Fitting a minibinder to a putative Se/S carrier domain

How does a small helical protein grip a surface where oily side chains, charged groups and exposed backbone lie close together? Burying nonpolar surface is generally favorable, but every polar group that loses its water needs a new partner. This is the problem posed by our target, a putative Se/S carrier protein-like domain-containing protein from Porphyromonas, at a site built from helix, strand and loop.

The target sequence, which may be one domain of the protein: MYSDSALILFSSTRLFIRALTLCESARLSVRALSVPDAITSGCGMCLGLTQDAIDPACQLLQEGGIAGRLFSTHPYKLIKQWN

The starting minibinder, 70 residues long: DDADEVIEFLRQLVRRAEEQEDESAERLLEIAAGIIAQLFKRGGLSPRQRRAVEELSRRRERLRRRLAAR

In silico complex, binder last:
Amino acid sequence: MYSDSALILFSSTRLFIRALTLCESARLSVRALSVPDAITSGCGMCLGLTQDAIDPACQLLQEGGIAGRLFSTHPYKLIKQWN
Amino acid sequence: DDADEVIEFLRQLVRRAEEQEDESAERLLEIAAGIIAQLFKRGGLSPRQRRAVEELSRRRERLRRRLAAR
Repeated sequence: MYSDSALILFSSTRLFIRALTLCESARLSVRALSVPDAITSGCGMCLGLTQDAIDPACQLLQEGGIAGRLFSTHPYKLIKQWN
Repeated sequence: DDADEVIEFLRQLVRRAEEQEDESAERLLEIAAGIIAQLFKRGGLSPRQRRAVEELSRRRERLRRRLAAR
């Protein structure tokens, strides 16, 4: 089973909900996932992204003023963050 | 209060799940479970907000059981 290429984490559930709603409205291919135990966040939920959704999702959230942290998967590593 | 916004989103998720009652409803219920857990973990809910979350949690559980019995 293939896992997502990246995750976006949020400092609050409210930010996660705004992000999910915005990405769904833009019809980006995102999934709602539980945050892996290895990563500290303020919210227990994160977005899972396929490779082709990473740049569009990050741009959309930045333009929407939704702070987030982008992580790779395998291994889990912080790639970038925006506020 | 941002808790009210989260609770309203949760309410819409549960309602949508109840309307669909299929495999897509299971996905919505899993998202709802995560949101419910985070609302209780962070604390600070007023009595009214807590009652709303508890009612939505009961609705989610009833639907989850119905879907599992299929």

All structures and outcomes here are computed predictions, and none has been confirmed by experiment. Each candidate makes one change to the baseline, the best design so far, and is compared with it.

Problem. Phe9, in the binder's first helix, rests against Ile17 and Leu20 on a target helix. What does Phe9Ala do?

Solution. It is predicted to diminish binding, and the binder can no longer be placed reliably. A methyl group probably covers too little of these two nonpolar side chains.

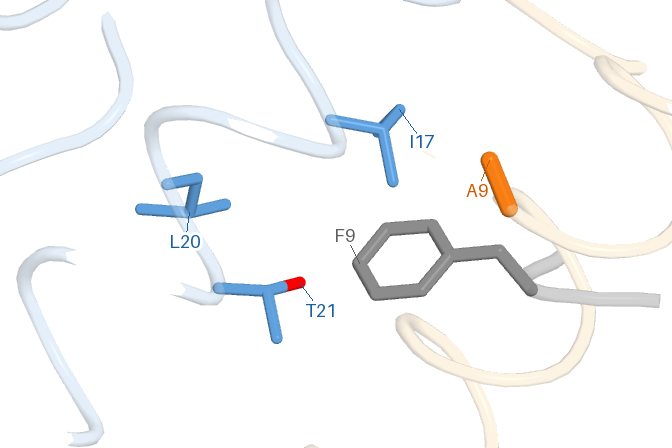
Phe9Ala beside target Ile17, Leu20 and Thr21, with the old side chain gray, the new one orange and target residues blue. Each close-up shows one of several predicted models, with close polar atoms joined by dashes; the discussion ignores those that don't recur across predictions.

Problem. Phe9Ile offers target Ile17 and Leu20 a branched hydrocarbon. Can it stand in for the ring?

Solution. The candidate ranks lower, with an uncertain placement. Being nonpolar seems insufficient, perhaps because isoleucine lacks the ring's reach and broad face.

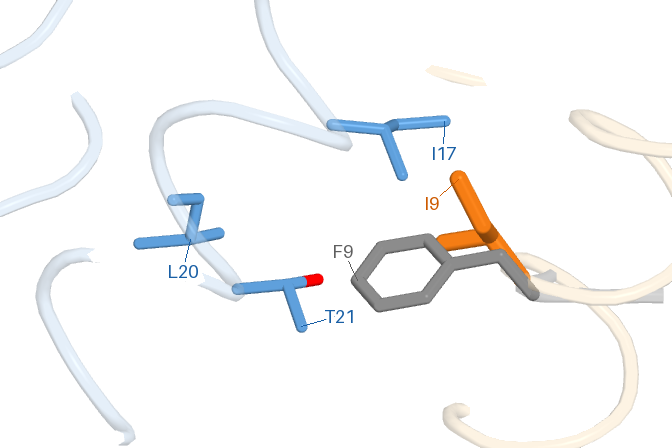
Phe9Ile, overlaid on the baseline pose, near target Ile17, Leu20 and Thr21.

Problem. Arg27, in the binder's second helix, forms a salt bridge with target Glu24. What follows from reversing its charge with Arg27Glu?

Solution. The change is predicted to be damaging. No dependable complex emerges, but a likely cause is that two negative groups would meet where opposite charges pair in the baseline.

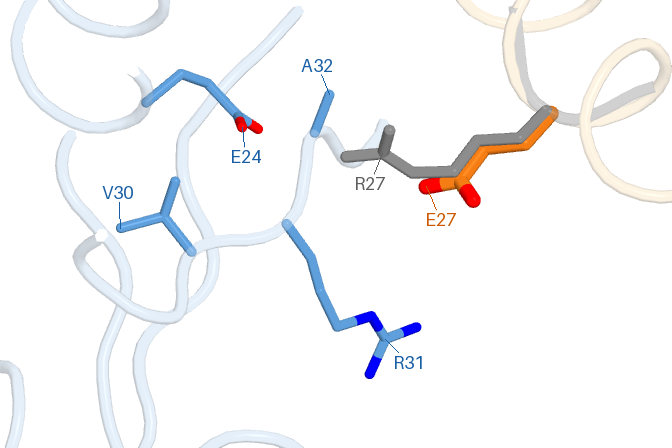
Arg27Glu, overlaid on the baseline pose, near target Glu24, Val30, Arg31 and Ala32.

Problem. Binder Ile35, also in the second helix, has no consistent contact with the target. Does Ile35Gln matter?

Solution. It ranks lower and leaves the binder's position unresolved. The contacts do not explain this, though isoleucine may support the binder's own fold.

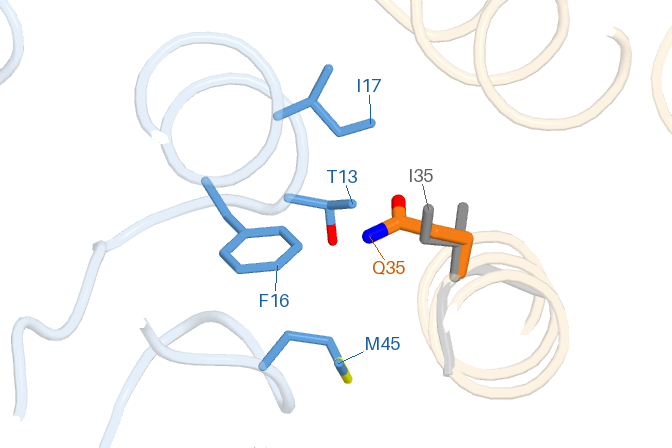
Ile35Gln, overlaid on the baseline pose, near target Thr13, Phe16, Ile17 and Met45.

Problem. Phe9Met replaces the ring against target Ile17 and Leu20 with a long, flexible, nonpolar chain. How does it fare?

Solution. This candidate is predicted to bind more weakly, and its contacts cannot be read with confidence. Methionine has length, so the ring's flatness and rigidity may be what is missing.

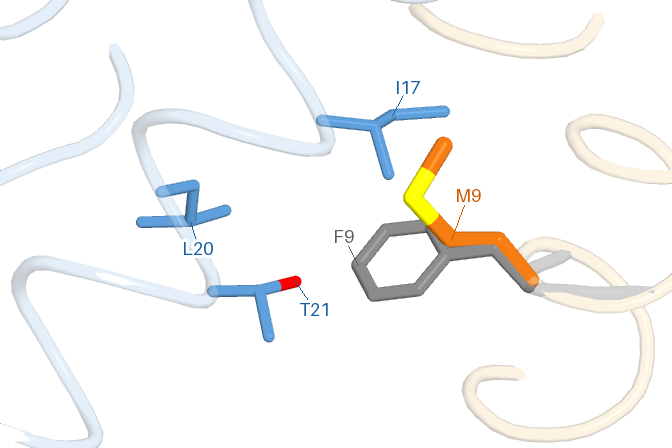
Phe9Met, overlaid on the baseline pose, near target Ile17, Leu20 and Thr21.

Problem. Asp2, at the start of the binder's first helix, has no regular partner on the target. What comes of lengthening it with Asp2Glu?

Solution. The change is predicted to be tolerated, with no clear gain, so Asp2 stays. Glu2 reaches target Arg14, and binder Val6 settles against target Thr13. Added contacts apparently need not add up to a better interface.

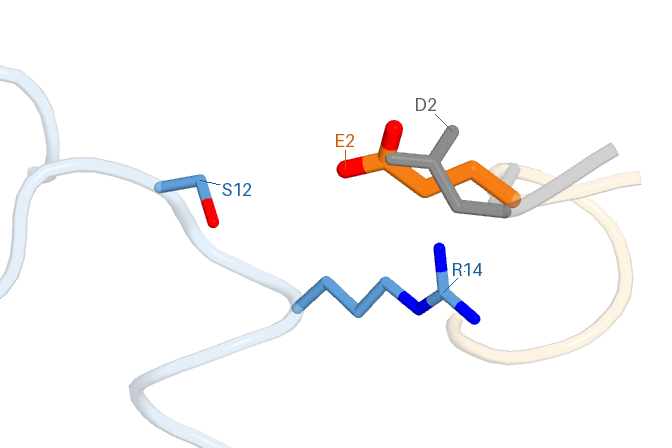
Asp2Glu with target Ser12 and Arg14.

Problem. Val6, in the binder's first helix, only grazes target Thr13 and Ile17. What happens with Val6Asn, similar in size but polar?

Solution. Binding is predicted to be worse, and no clear arrangement is found. The amide may give up water without finding a hydrogen bond, and asparagine is also a poor helix former.

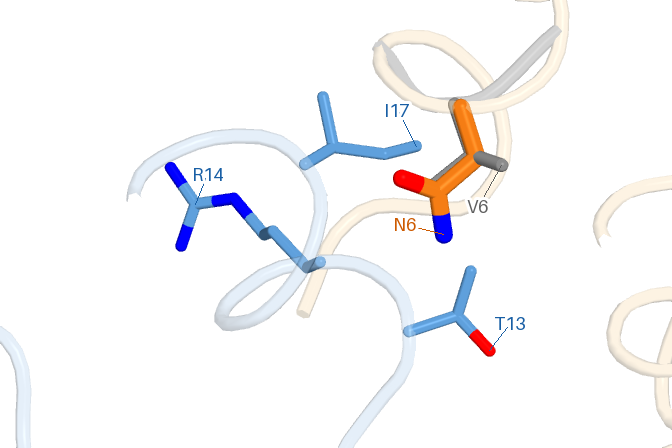
Val6Asn, overlaid on the baseline pose, near target Thr13, Arg14 and Ile17.

Problem. Arg70 ends the binder in a loop, without lasting target contact. Does removing its charge with Arg70Gln have an effect?

Solution. The ranking is about the same, and the baseline stands. Gln70 also finds no partner, so this end probably contributes little to the interface.

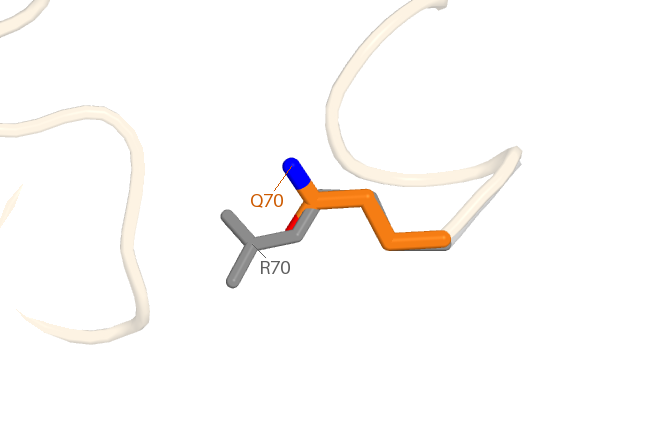
Arg70Gln, with no target residue near enough to draw.

Problem. Arg27Leu puts a neutral hydrocarbon in place of the binder arginine that pairs with target Glu24. What should we expect?

Solution. It is predicted to diminish binding, with no trustworthy placement. Since leucine and glutamate both rank below arginine, losing the positive partner for target Glu24 is a plausible common cause.

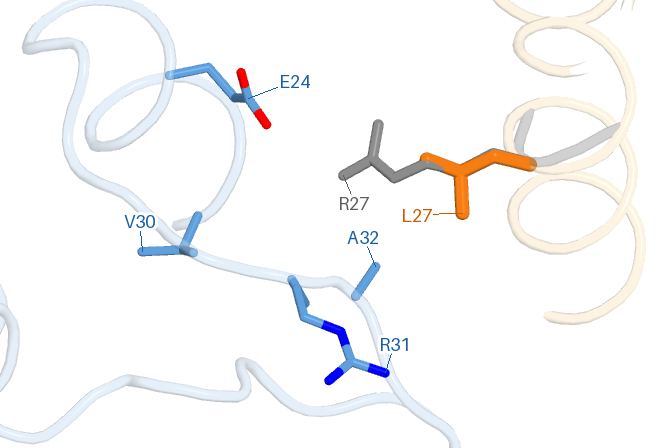
Arg27Leu, overlaid on the baseline pose, near target Glu24, Val30, Arg31 and Ala32.

Problem. Gln20, late in the binder's first helix, makes no persistent target contact. What does shortening it with Gln20Asn do?

Solution. Predicted binding is essentially unchanged, and Gln20 is retained. Asn20 does not engage the target either, which likely explains the indifference.

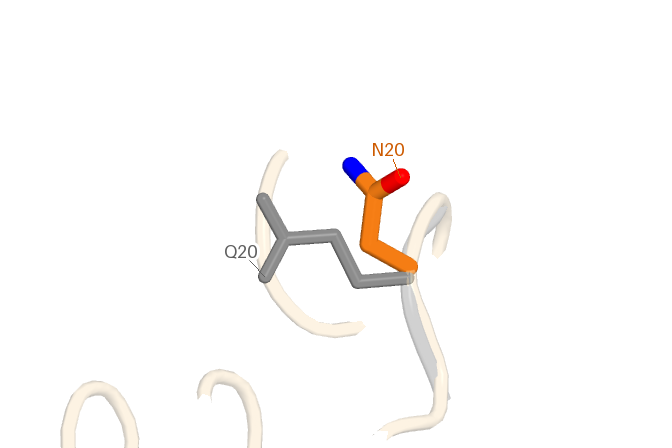
Gln20Asn, with no target residue in drawing range.

Problem. Val6Ala trims the side chain that brushes target Thr13 and Ile17. How does the candidate compare?

Solution. It ranks level with the baseline and is not adopted. Ala6 still skims both residues. Elsewhere, binder Arg27 gains a hydrogen bond to the backbone of target Val30, and binder Lys41 a salt bridge with target Asp37. Valine's extra carbons seem to add little, suggesting that asparagine's trouble lies in its own chemistry.

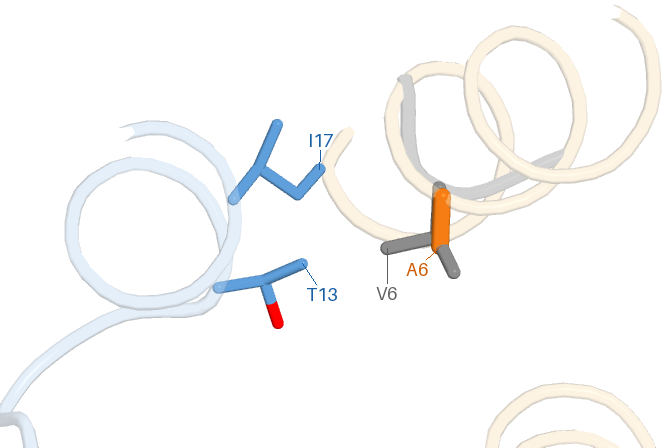
Val6Ala with target Thr13 and Ile17.

Problem. Gln38, in the binder's second helix, lies against target Gly44 in a loop and hydrogen bonds to its backbone. What does Gln38Arg bring?

Solution. Weaker binding is predicted, and the geometry becomes uncertain. Arginine can donate hydrogen bonds, but its length or charge may be hard to accommodate so close to the loop.

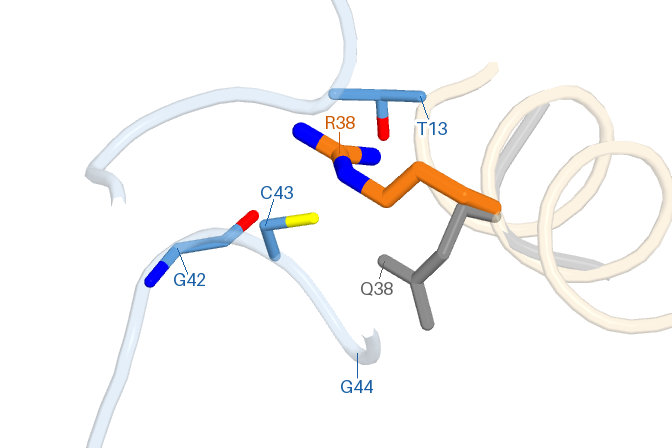
Gln38Arg, overlaid on the baseline pose, near target Thr13, Gly42, Cys43 and Gly44.

Problem. Gln38Lys replaces the same amide at target Gly44 with a slimmer positive side chain. Where does it rank?

Solution. It ranks lower than the baseline, again without a reliable complex. The two results suggest that this spot disfavors a long, positively charged group.

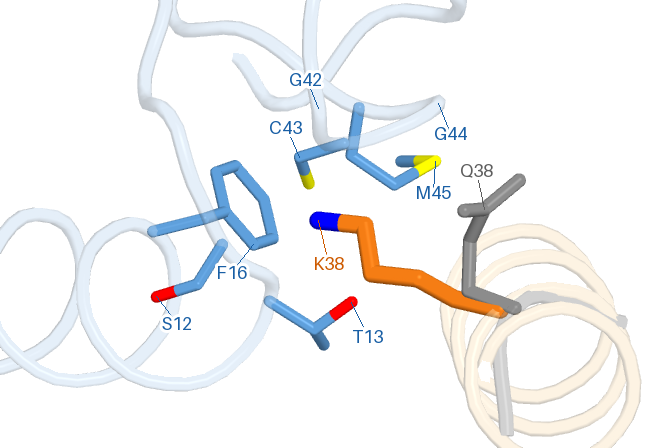
Gln38Lys, overlaid on the baseline pose, near target residues including Phe16, Gly44 and Met45.

Problem. Phe9Thr presents a methyl and a hydroxyl to target Ile17 and Leu20 in place of the ring. What results?

Solution. The change is predicted to be damaging, and the binder has no settled position. Threonine probably provides too little nonpolar surface.

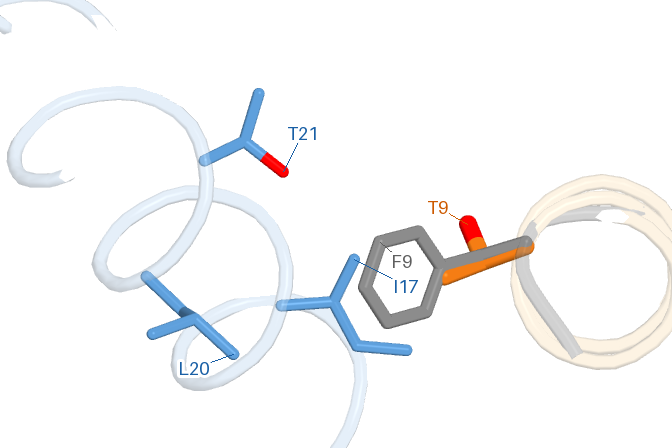
Phe9Thr, overlaid on the baseline pose, near target Ile17, Leu20 and Thr21.

Problem. Phe9Glu exchanges the ring on target Ile17 and Leu20 for a carboxylate. How does the design respond?

Solution. It is predicted to bind worse, with its contacts undefined. These hydrocarbons offer a charge no compensation, and every replacement tried is consistent with a preference for the aromatic ring.

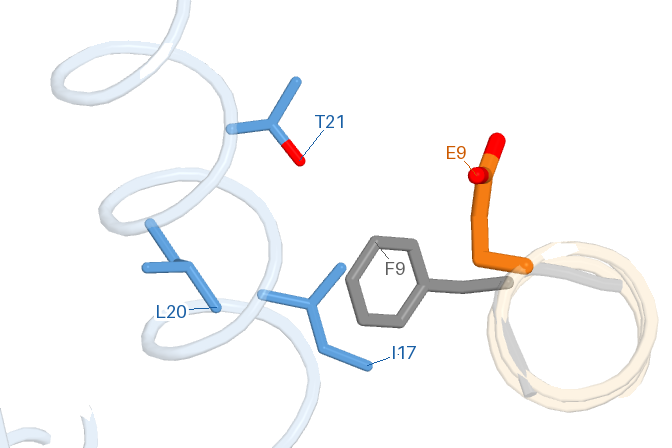
Phe9Glu, overlaid on the baseline pose, near target Ile17, Leu20 and Thr21.

Problem. Val6Tyr puts a large aromatic side chain where valine lightly meets target Thr13 and Ile17. What is the effect?

Solution. The change is predicted to be advantageous, and this candidate becomes the baseline. Tyr6 nestles against target Thr13, Phe16 and Met45. It probably fills a largely nonpolar space that valine, alanine and asparagine are too short to reach.

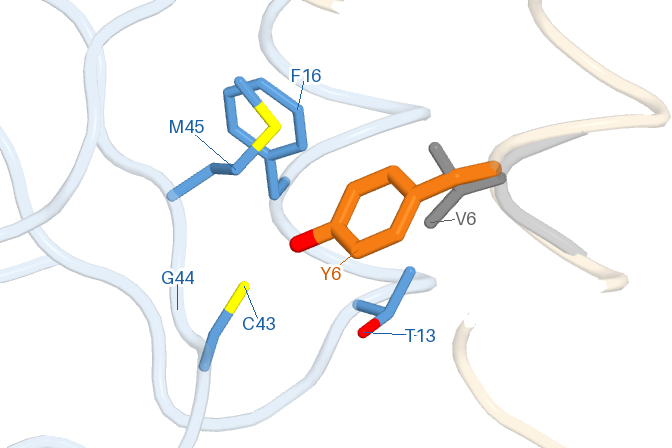
Val6Tyr with target Thr13, Phe16, Cys43, Gly44 and Met45.

Problem. In this baseline, binder Gln38 hydrogen bonds to target Ser34 and leans on target Met45. What happens when Gln38Phe trades the amide for a ring?

Solution. The candidate is predicted to bind far more tightly, so Phe38 joins Tyr6 in the baseline. The ring covers target Gly44 and Met45, and binder Ile35 now meets that methionine too. Glycine leaves its backbone open to a flat ring, and methionine pairs well with aromatics. This burial seems to outweigh the lost hydrogen bond, without the charge that arginine and lysine bring, although those two are tested only in the absence of Tyr6.

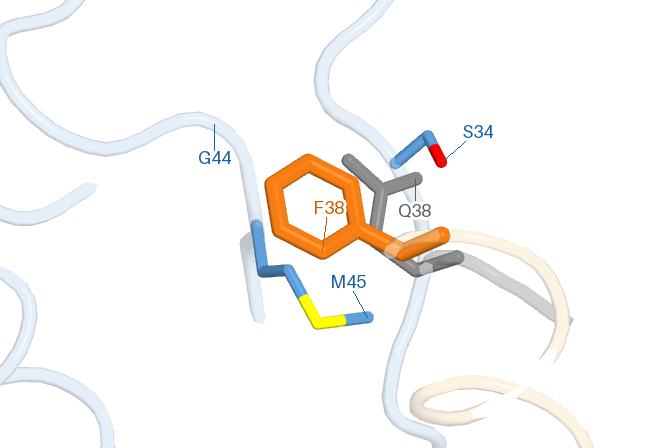
Gln38Phe with target Ser34, Gly44 and Met45.

Problem. Binder Ile35 now sits against target Met45. What does an aromatic ring do here, with Ile35Tyr?

Solution. It ranks far lower, no credible placement remains, and Ile35 stays. With binder Tyr6 and Phe38 already around that methionine, there may be no room for another ring. Tyrosine also shares with the earlier glutamine a polar tip that could be costly to bury.

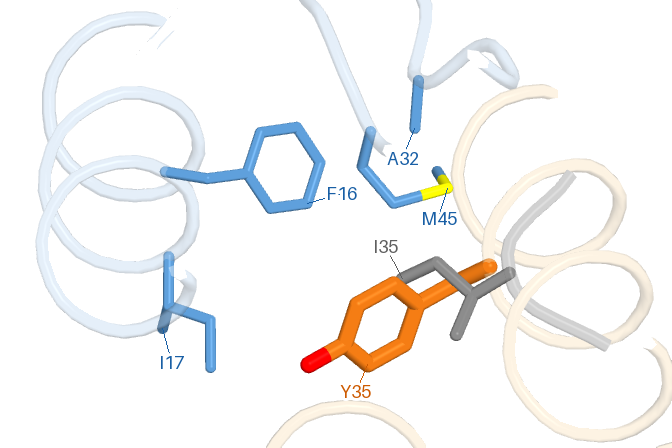
Ile35Tyr with target Phe16, Ile17, Ala32 and Met45.

Problem. Ser24, early in the binder's second helix, makes glancing contact with the target's own Arg27, in a loop. How does Ser24Phe fare?

Solution. It is predicted to bind worse and is set aside, even though Phe24 does lie against the target arginine. That contact does not explain the loss, though the ring may be left largely exposed to water.

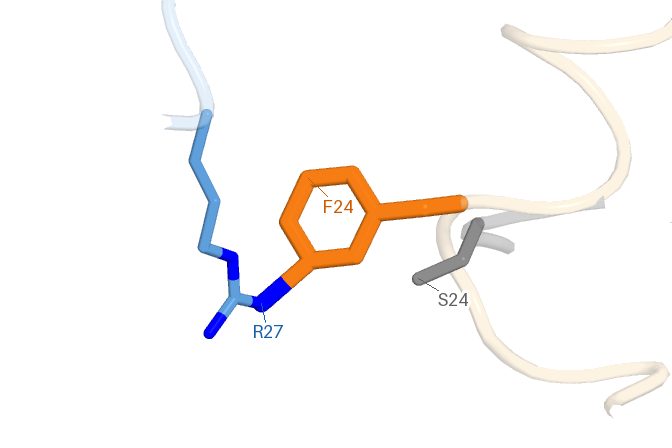
Ser24Phe with target Arg27.

The best design carries Val6Tyr and Gln38Phe, ranks far higher than the start, and has a confidently modelled interface. Its sequence is: DDADEYIEFLRQLVRRAEEQEDESAERLLEIAAGIIAFLFKRGGLSPRQRRAVEELSRRRERLRRRLAAR

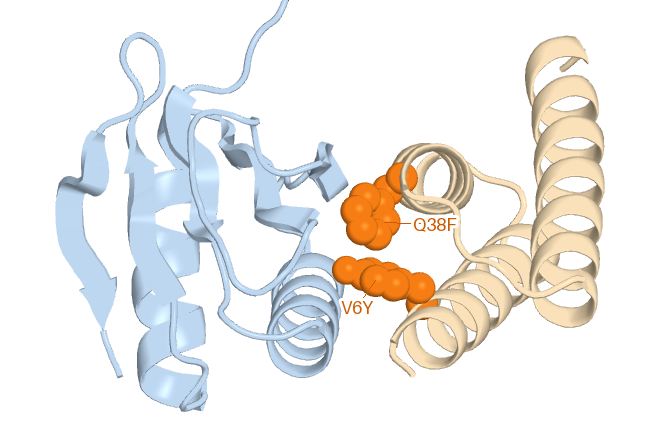
The final complex, with the target pale blue, the binder pale orange and the side chains that differ from the start as orange spheres.

What, then, does this target want? The predictions favor a nonpolar center built on three binder rings: Phe9 against target Ile17 and Leu20, Tyr6 against target Thr13, Phe16 and Met45, and Phe38 over target Gly44 and Met45. Aliphatic side chains complete it, with binder Ile35 on target Met45 and binder Ile31 on target Leu20.

Polar partners surround this center in the final model. Binder Asp2 hydrogen bonds to target Thr13, binder Glu5 pairs with target Arg14, and binder Arg16 pairs with target Glu24, which binder Leu28 also touches. Of these binder residues only Asp2 is varied, and glutamate is tolerated there. Arginine is favored at binder position 27 in the starting design, but in the final model it lies near the like charge of target Arg27, so its value there is less certain.

The predictions argue against giving up the ring at binder position 9, and against asparagine at 6, a positive charge at 38, glutamine or tyrosine at 35, and phenylalanine at 24. They favor added aromatic bulk where it appears to have room to settle against the target, at binder positions 6 and 38 around target Met45.